User: The target is a DUF4828 domain-containing protein: MIKKMIYFLGSLITVLSSFIYLKKKKQAEKSEGLSKYQGTWFFSVSQQKQQLQITSDYTFLINGQSLGTSVVEIDEYRLVVRDQYGFYLIFSYPEQTLYDESADTSYKLLSEK

The starting minibinder is: SEEADRFALEKLSRLENVEAIDDPEQFRPVAHAFLRVLDRREQAGPLSPEVQAEIDEARAAVEARLEALQ

Co-folded model of the target and the binder:
């Protein structure tokens, strides 16, 4: 009787552990695919080079200065953040563009490499 | 339309952040960006009279402060 209960409980623990592991693996794979936004990007404003850095937590730095951004949406097609005043900045990955709502302008982004 | 009203109200929600700016050199460009965003919403489609009135009030408040900073 005790052997059957231990065997049954052990089986349940194994199933639950496998599910948790697979869920964490899927989340890690999704996060890795979204890391493509992170890094250093460049764009031009009135023929002046600007630097966009996107940190590991997807914070936007323009020329080294934090914009106080918070993430609204992130998927494989776009990263949408709001700055400290509530204006949107939208990185559209397929087009490689940054839309700046406060300037009502889109800029072409070039990666460092 | 309801969609046009919803977008306009979302932009209007930024008013408190804009009005909280104390530094005139910071306020001026942010205020102009806010006014430009409101103008774009007015041009995008017809708004209800209530939402239009809120836009008018917000614009007047921001423009009055811009003038006072001259």

All structures and binding effects here are model predictions, and experiments might show otherwise.

Does E10N/R14D/N17E tighten or loosen the complex?

Model: It loosens the modelled complex. In the starting binder, Arg14 forms a salt bridge with target Glu101 and a hydrogen bond to the Gly86 backbone, Asn17 bonds to the target's Tyr85 backbone, and Glu10 grazes target Arg82. The variant cannot be placed reliably. An aspartate near target Glu101 may be repelled, but the three effects cannot be separated.

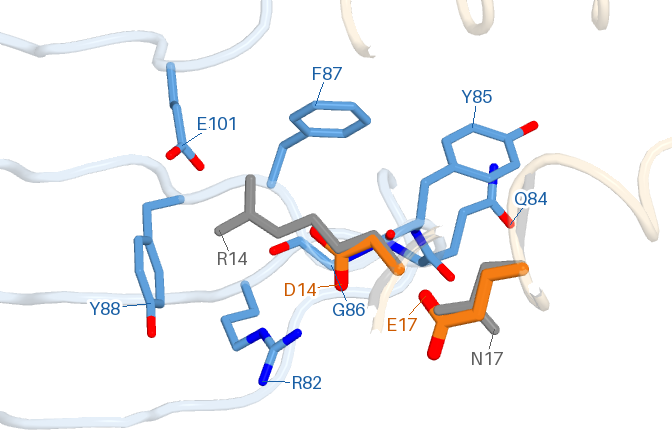
R14D and N17E overlaid on the earlier pose near target Tyr85 and Glu101, with old side chains gray, new ones orange and target residues blue. Only one of the repeated predictions is pictured each time, with dashes for its possible hydrogen bonds; some don't hold up in repeat predictions, and the text doesn't count them.

User: What's K11R likely to do to the starting design's binding?

Model: Likely diminish it. Binder Lys11 forms a salt bridge with target Glu101. Arginine keeps the positive charge, yet the variant has no dependable binding position, so the contacts leave this loss unexplained.

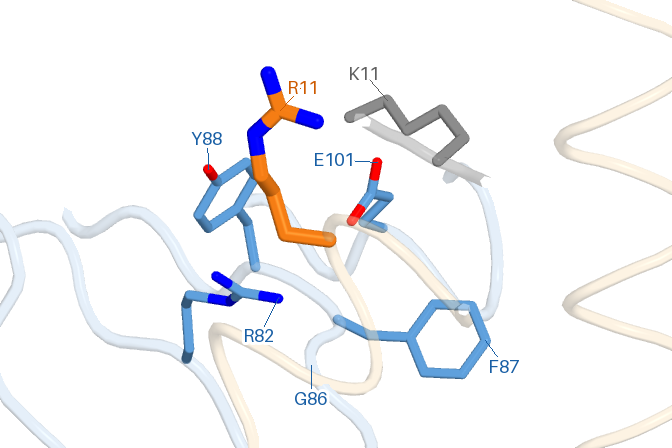
K11R overlaid on the earlier pose near target Phe87 and Glu101.

User: Relative to the starting design, is K11R/R14F/R41Y a tighter or a looser binder?

Model: Much tighter in the prediction, making it the best design so far. Binder Phe14 lies against target Arg82, Gln84, Tyr85 and Gly86, replacing an arginine that put a like charge beside Arg82. Binder Arg11 keeps the bridge to target Glu101 and takes over the old Arg14 contacts with the target's Gly86 backbone and Phe87. Binder Tyr41 only brushes the target, where Arg41 had no stable contact.

Elsewhere, binder Asn17 now bonds to the target's Gln84 backbone, and Val18 meets target Tyr85. The edits may cooperate, with one side chain covering surface while another handles the charge.

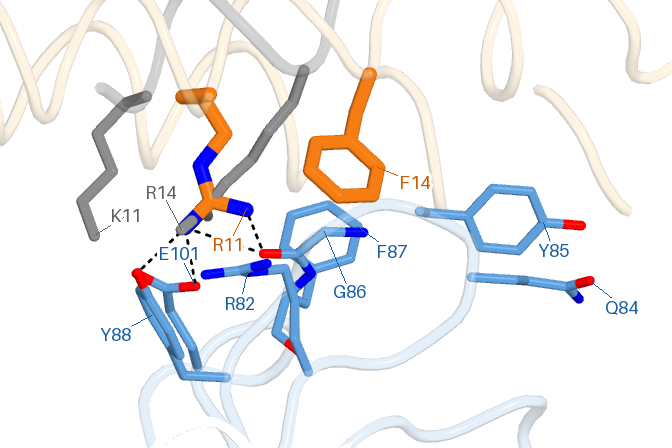
R14F and K11R beside target Arg82, Tyr85, Gly86, Phe87 and Glu101.

User: If we add V18A to that design, do we lose affinity?

Model: Yes, predicted affinity falls sharply. Binder Val18 rests against target Tyr85, and with alanine the model finds no convincing arrangement. A lone methyl group is probably too short to reach the ring.

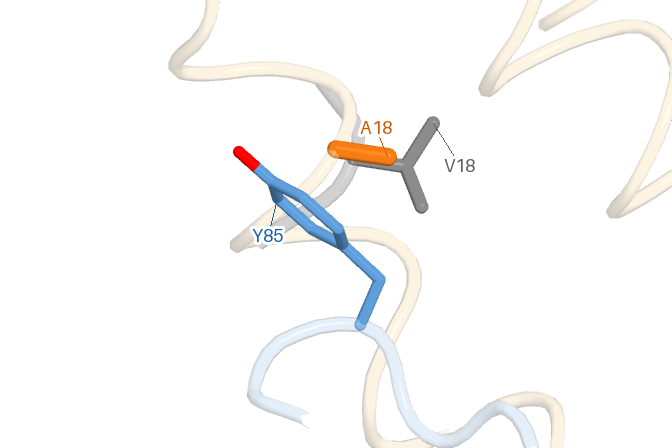
V18A overlaid on the earlier pose beside target Tyr85.

User: Should N17L be considered a downgrade from the best design so far?

Model: Yes, a large predicted downgrade. Binder Asn17 hydrogen-bonds to the backbone of target Gln84. Leucine is similar in size, but its side chain cannot make that bond, which may be why the variant's placement becomes uncertain.

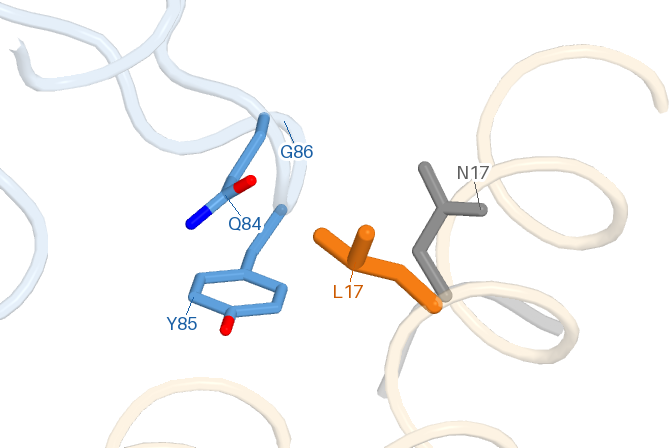
N17L overlaid on the earlier pose near target Gln84, Tyr85 and Gly86.

User: In the model, does F7A tighten or loosen the complex?

Model: It tightens the modelled complex, and the edit is carried forward. Neither Phe7 nor Ala7, in the binder's first helix, contacts the target consistently. Binder Glu10 now settles against target Arg82, so the benefit may be indirect.

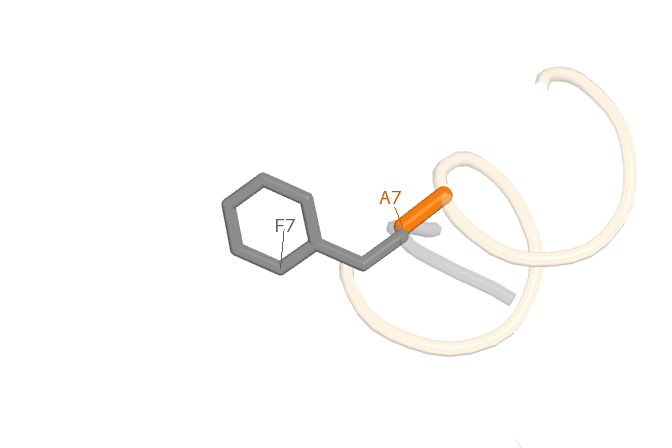
F7A, with no target residue close enough to be drawn.

User: What's F14Y/V30E/R36M likely to do to binding?

Model: Likely diminish it greatly, with no trustworthy bound structure. F14Y adds a hydroxyl to a ring already nestled against the target. In the binder's second helix, V30E puts a charge where valine touches target Tyr85, and R36M removes the arginine that bonds to the target's Ser102 backbone. Any of these could contribute.

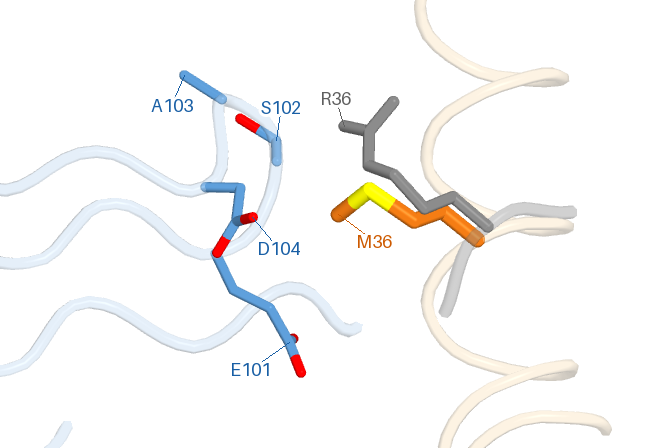
R36M overlaid on the earlier pose near target Glu101, Ser102 and Asp104.

User: Relative to the best design so far, is E19M tighter or looser?

Model: Tighter by prediction, so Met19 is kept. Neither glutamate nor methionine at this first-helix position makes a lasting target contact, so the contacts do not explain the gain.

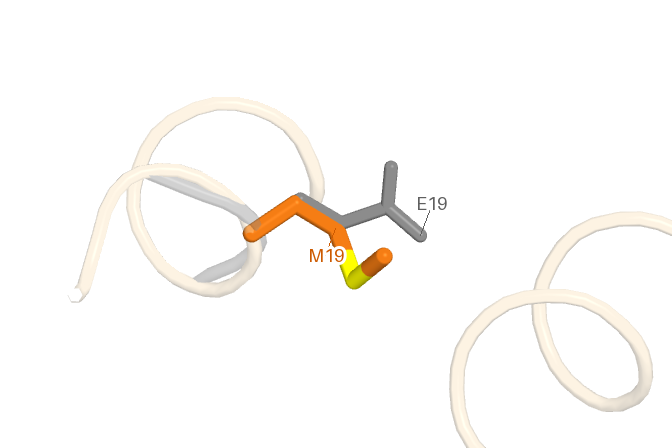
E19M, with no target residue near enough to be shown.

User: If we make F14R, do we lose affinity?

Model: Yes, computed affinity falls steeply. Binder Arg14 recovers its bridge to target Glu101 and its bond to Gly86, but gives up the ring's contacts with target Gln84 and Tyr85 and again sits near the positive Arg82. This single reversal shows that Phe14 matters, probably because it covers this patch without charge repulsion.

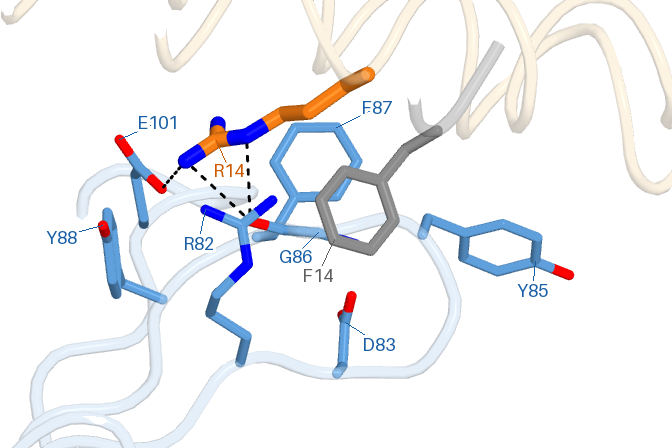
F14R among target Arg82, Gly86, Phe87 and Glu101.

User: Would N17I count as a downgrade?

Model: Yes, a predicted downgrade. Binder Ile17 still touches target Tyr85 but loses the bond to the Gln84 backbone. Other binder contacts go too: Arg11 with target Glu101, Phe14 with target Gln84, and Val18 with target Tyr85. Asparagine may help hold the first helix in position.

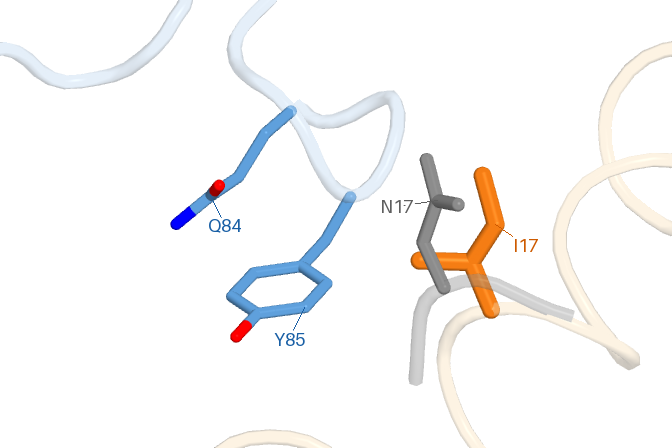
N17I beside target Gln84 and Tyr85.

User: Does I21F tighten or loosen the complex?

Model: It loosens the modelled complex considerably. Ile21, in the binder's loop, leans on target Tyr85. Phenylalanine does too, but binder Val18, Gln26 and Val30 all lose their contacts with that tyrosine. The larger ring seems to disrupt the pocket they form together.

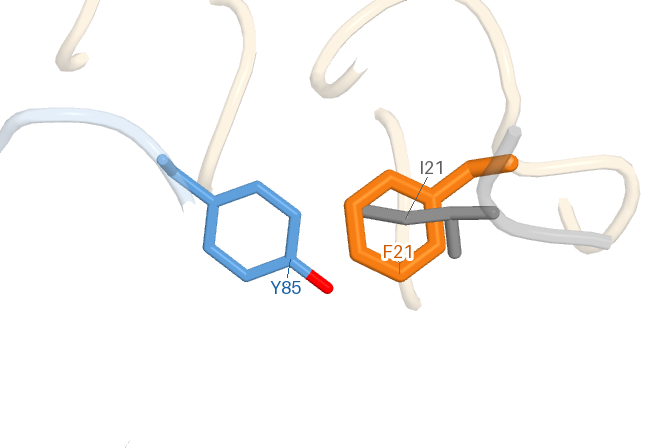
I21F beside target Tyr85.

User: What's R36F likely to do to binding?

Model: Likely weaken it severely. Binder Arg36 donates a hydrogen bond to the backbone of Ser102 in a target loop. A phenyl ring has no donor to offer, which is a plausible cause, though the variant cannot be positioned with confidence.

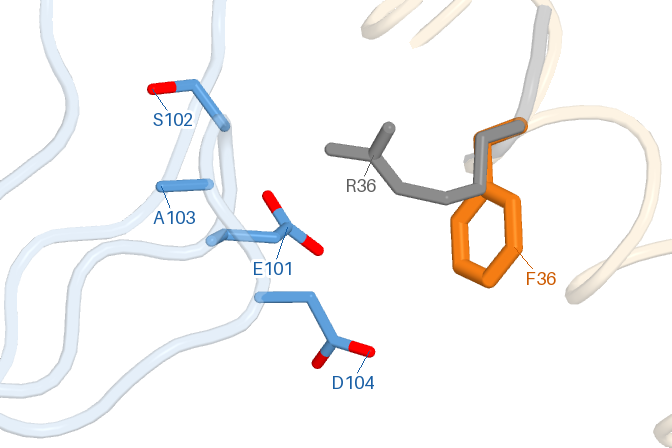
R36F overlaid on the earlier pose near target Glu101, Ser102 and Ala103.

User: Is F14E a tighter or a looser binder than the best design so far?

Model: Far looser, the model predicts. Binder Glu14 gains a salt bridge with target Arg82 and a hydrogen bond to Tyr88, but drops the ring's contacts with target Gln84, Tyr85 and Gly86. Binder Leu15 and Arg11 pick up contacts, while Glu10 loses its own bridge to target Arg82 and Val18 leaves target Tyr85. The new charge pair apparently cannot make up for the altered fit.

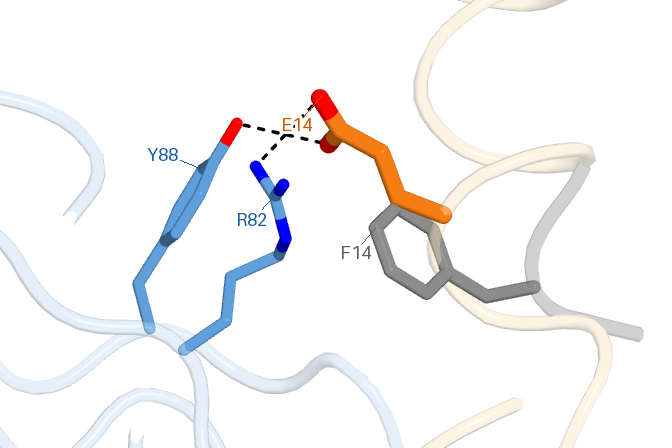
F14E near target Arg82 and Tyr88, with the old binder overlaid on the new pose.

User: If we make V18E, do we lose affinity?

Model: No, predicted affinity is roughly kept, though without a gain Val18 stays. Binder Glu18 still lies against target Tyr85, presumably using the carbon chain that alanine lacks. Binder Arg11 loses its bridge to target Glu101, perhaps offset by new contacts from Val30 to target Phe87 and from Arg36 to the target's Glu101 backbone.

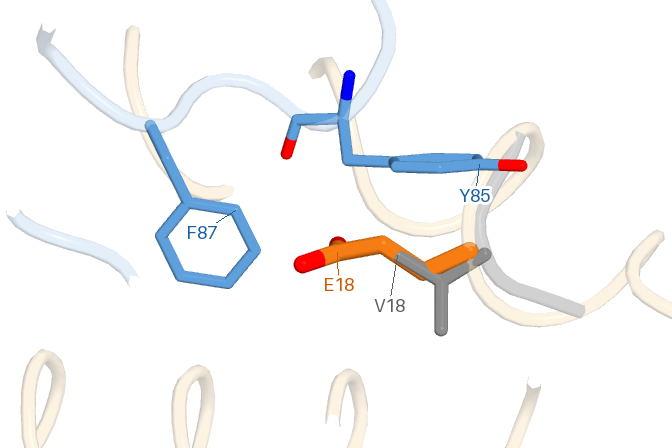
V18E beside target Tyr85 and Phe87.

User: Should we consider N17Q a downgrade?

Model: No, it is essentially a lateral move in the model, and Asn17 stays. Binder Gln17 only skims target Gln84 and Tyr85, and the bridge from Arg11 to target Glu101 is lost. The asparagine's backbone bond is thus dispensable here, suggesting that leucine and isoleucine also suffer from their shape or nonpolar character.

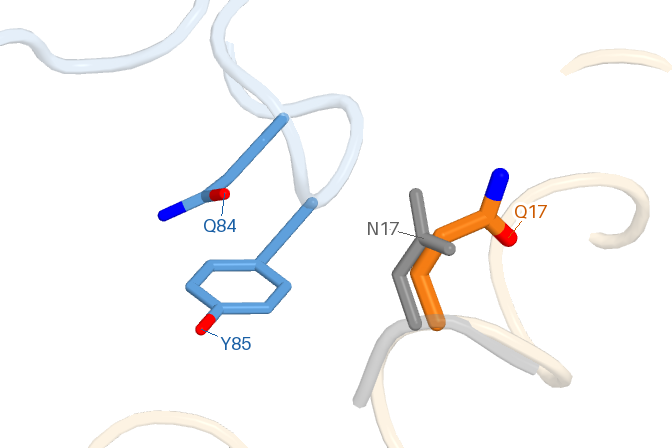
N17Q beside target Gln84 and Tyr85.

User: Does E10N/Q26K/V30A tighten or loosen the complex?

Model: It greatly loosens the computed complex. Binder Asn10 makes a hydrogen bond to target Arg82 in place of a salt bridge. Binder Lys26 loses glutamine's hydrogen bond to target Tyr85, and binder Ala30 and Asn17 no longer touch that ring. Uncovering the tyrosine is a plausible cause, but no edit is isolated.

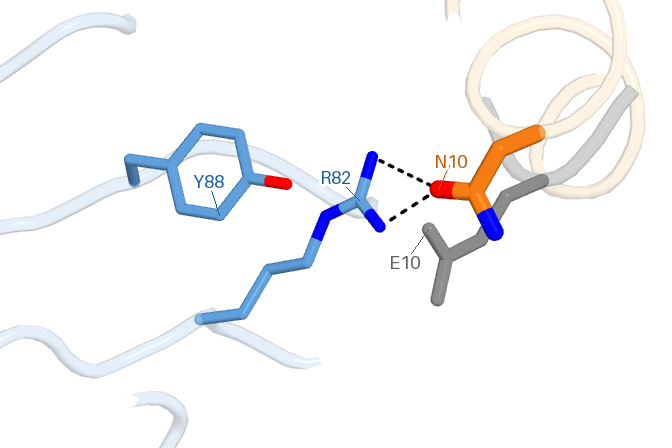
E10N near target Arg82 and Tyr88.

User: What's E10W likely to do to binding?

Model: Likely diminish it substantially. Binder Trp10 still contacts target Arg82 but cannot form glutamate's salt bridge. Either the missing charge or the bulky ring could be responsible.

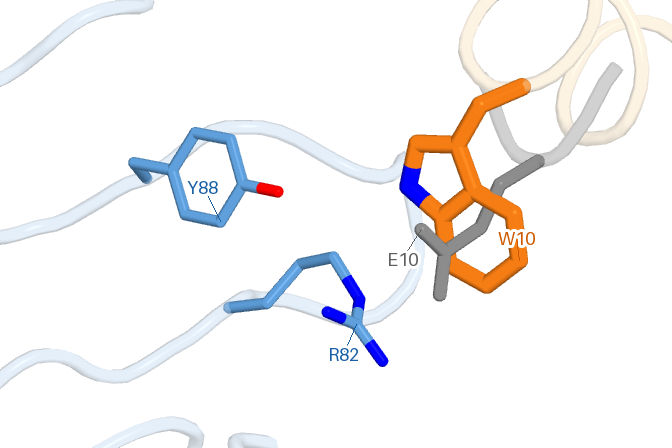
E10W near target Arg82 and Tyr88.

User: Relative to the best design so far, is E10G tighter or looser?

Model: Neither; predicted affinity is about the same, and Glu10 stays. Binder Gly10 hardly reaches target Arg82 and forms no salt bridge. Since losing the bridge costs so little, tryptophan's penalty more likely comes from its bulk.

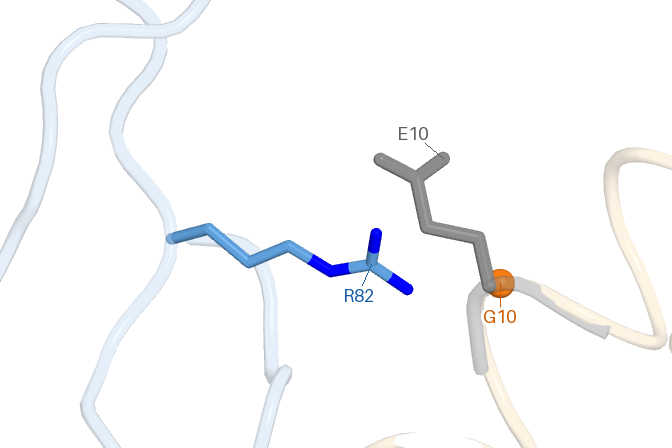
E10G beside target Arg82.

User: Which design is best overall, and what does this target want from a binder?

Model: The best carries F7A/K11R/R14F/E19M/R41Y and is predicted to bind far better than the start, with a confidently modelled interface: SEEADRAALERLSFLENVMAIDDPEQFRPVAHAFLRVLDRYEQAGPLSPEVQAEIDEARAAVEARLEALQ

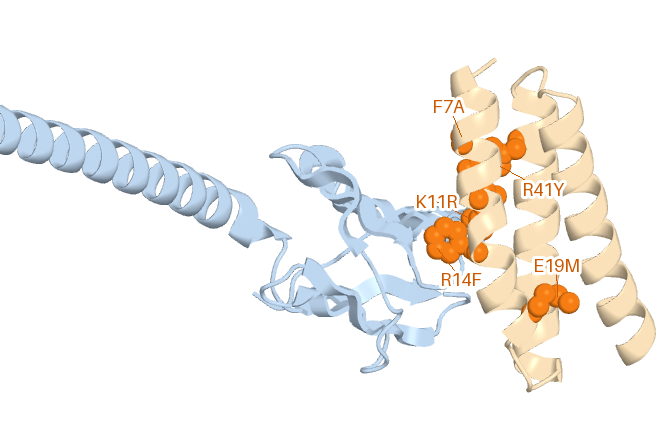
The whole final complex, with the target pale blue, the binder pale orange and side chains that differ from the start as orange spheres.

The predictions favor a close-fitting pocket around target Tyr85, built from binder Phe14, Asn17, Val18, Ile21, Gln26 and Val30. Position 14 does best with phenylalanine, 17 with a polar amide, and 21 with isoleucine over a larger ring. Position 18 seems to need enough length to reach the tyrosine, and tolerates a charge.

Beside that pocket, binder Arg11 links target Gly86, Phe87 and Glu101, although arginine there is only seen to succeed alongside Phe14 and Tyr41. On the second helix, Arg36 bonds to the target's Ser102 backbone. Binder Ala33 and Val37 cover target Phe87, and Arg40 pairs with target Asp104, though these three are untested. Binder Ala7 and Met19 help without steady target contact.

The predictions argue against arginine or glutamate at binder position 14, branched nonpolar residues at 17, alanine at 18, and bulky aromatics at 10, 21 or 36. They favor preserving the fit around target Tyr85 over gaining a salt bridge at its expense.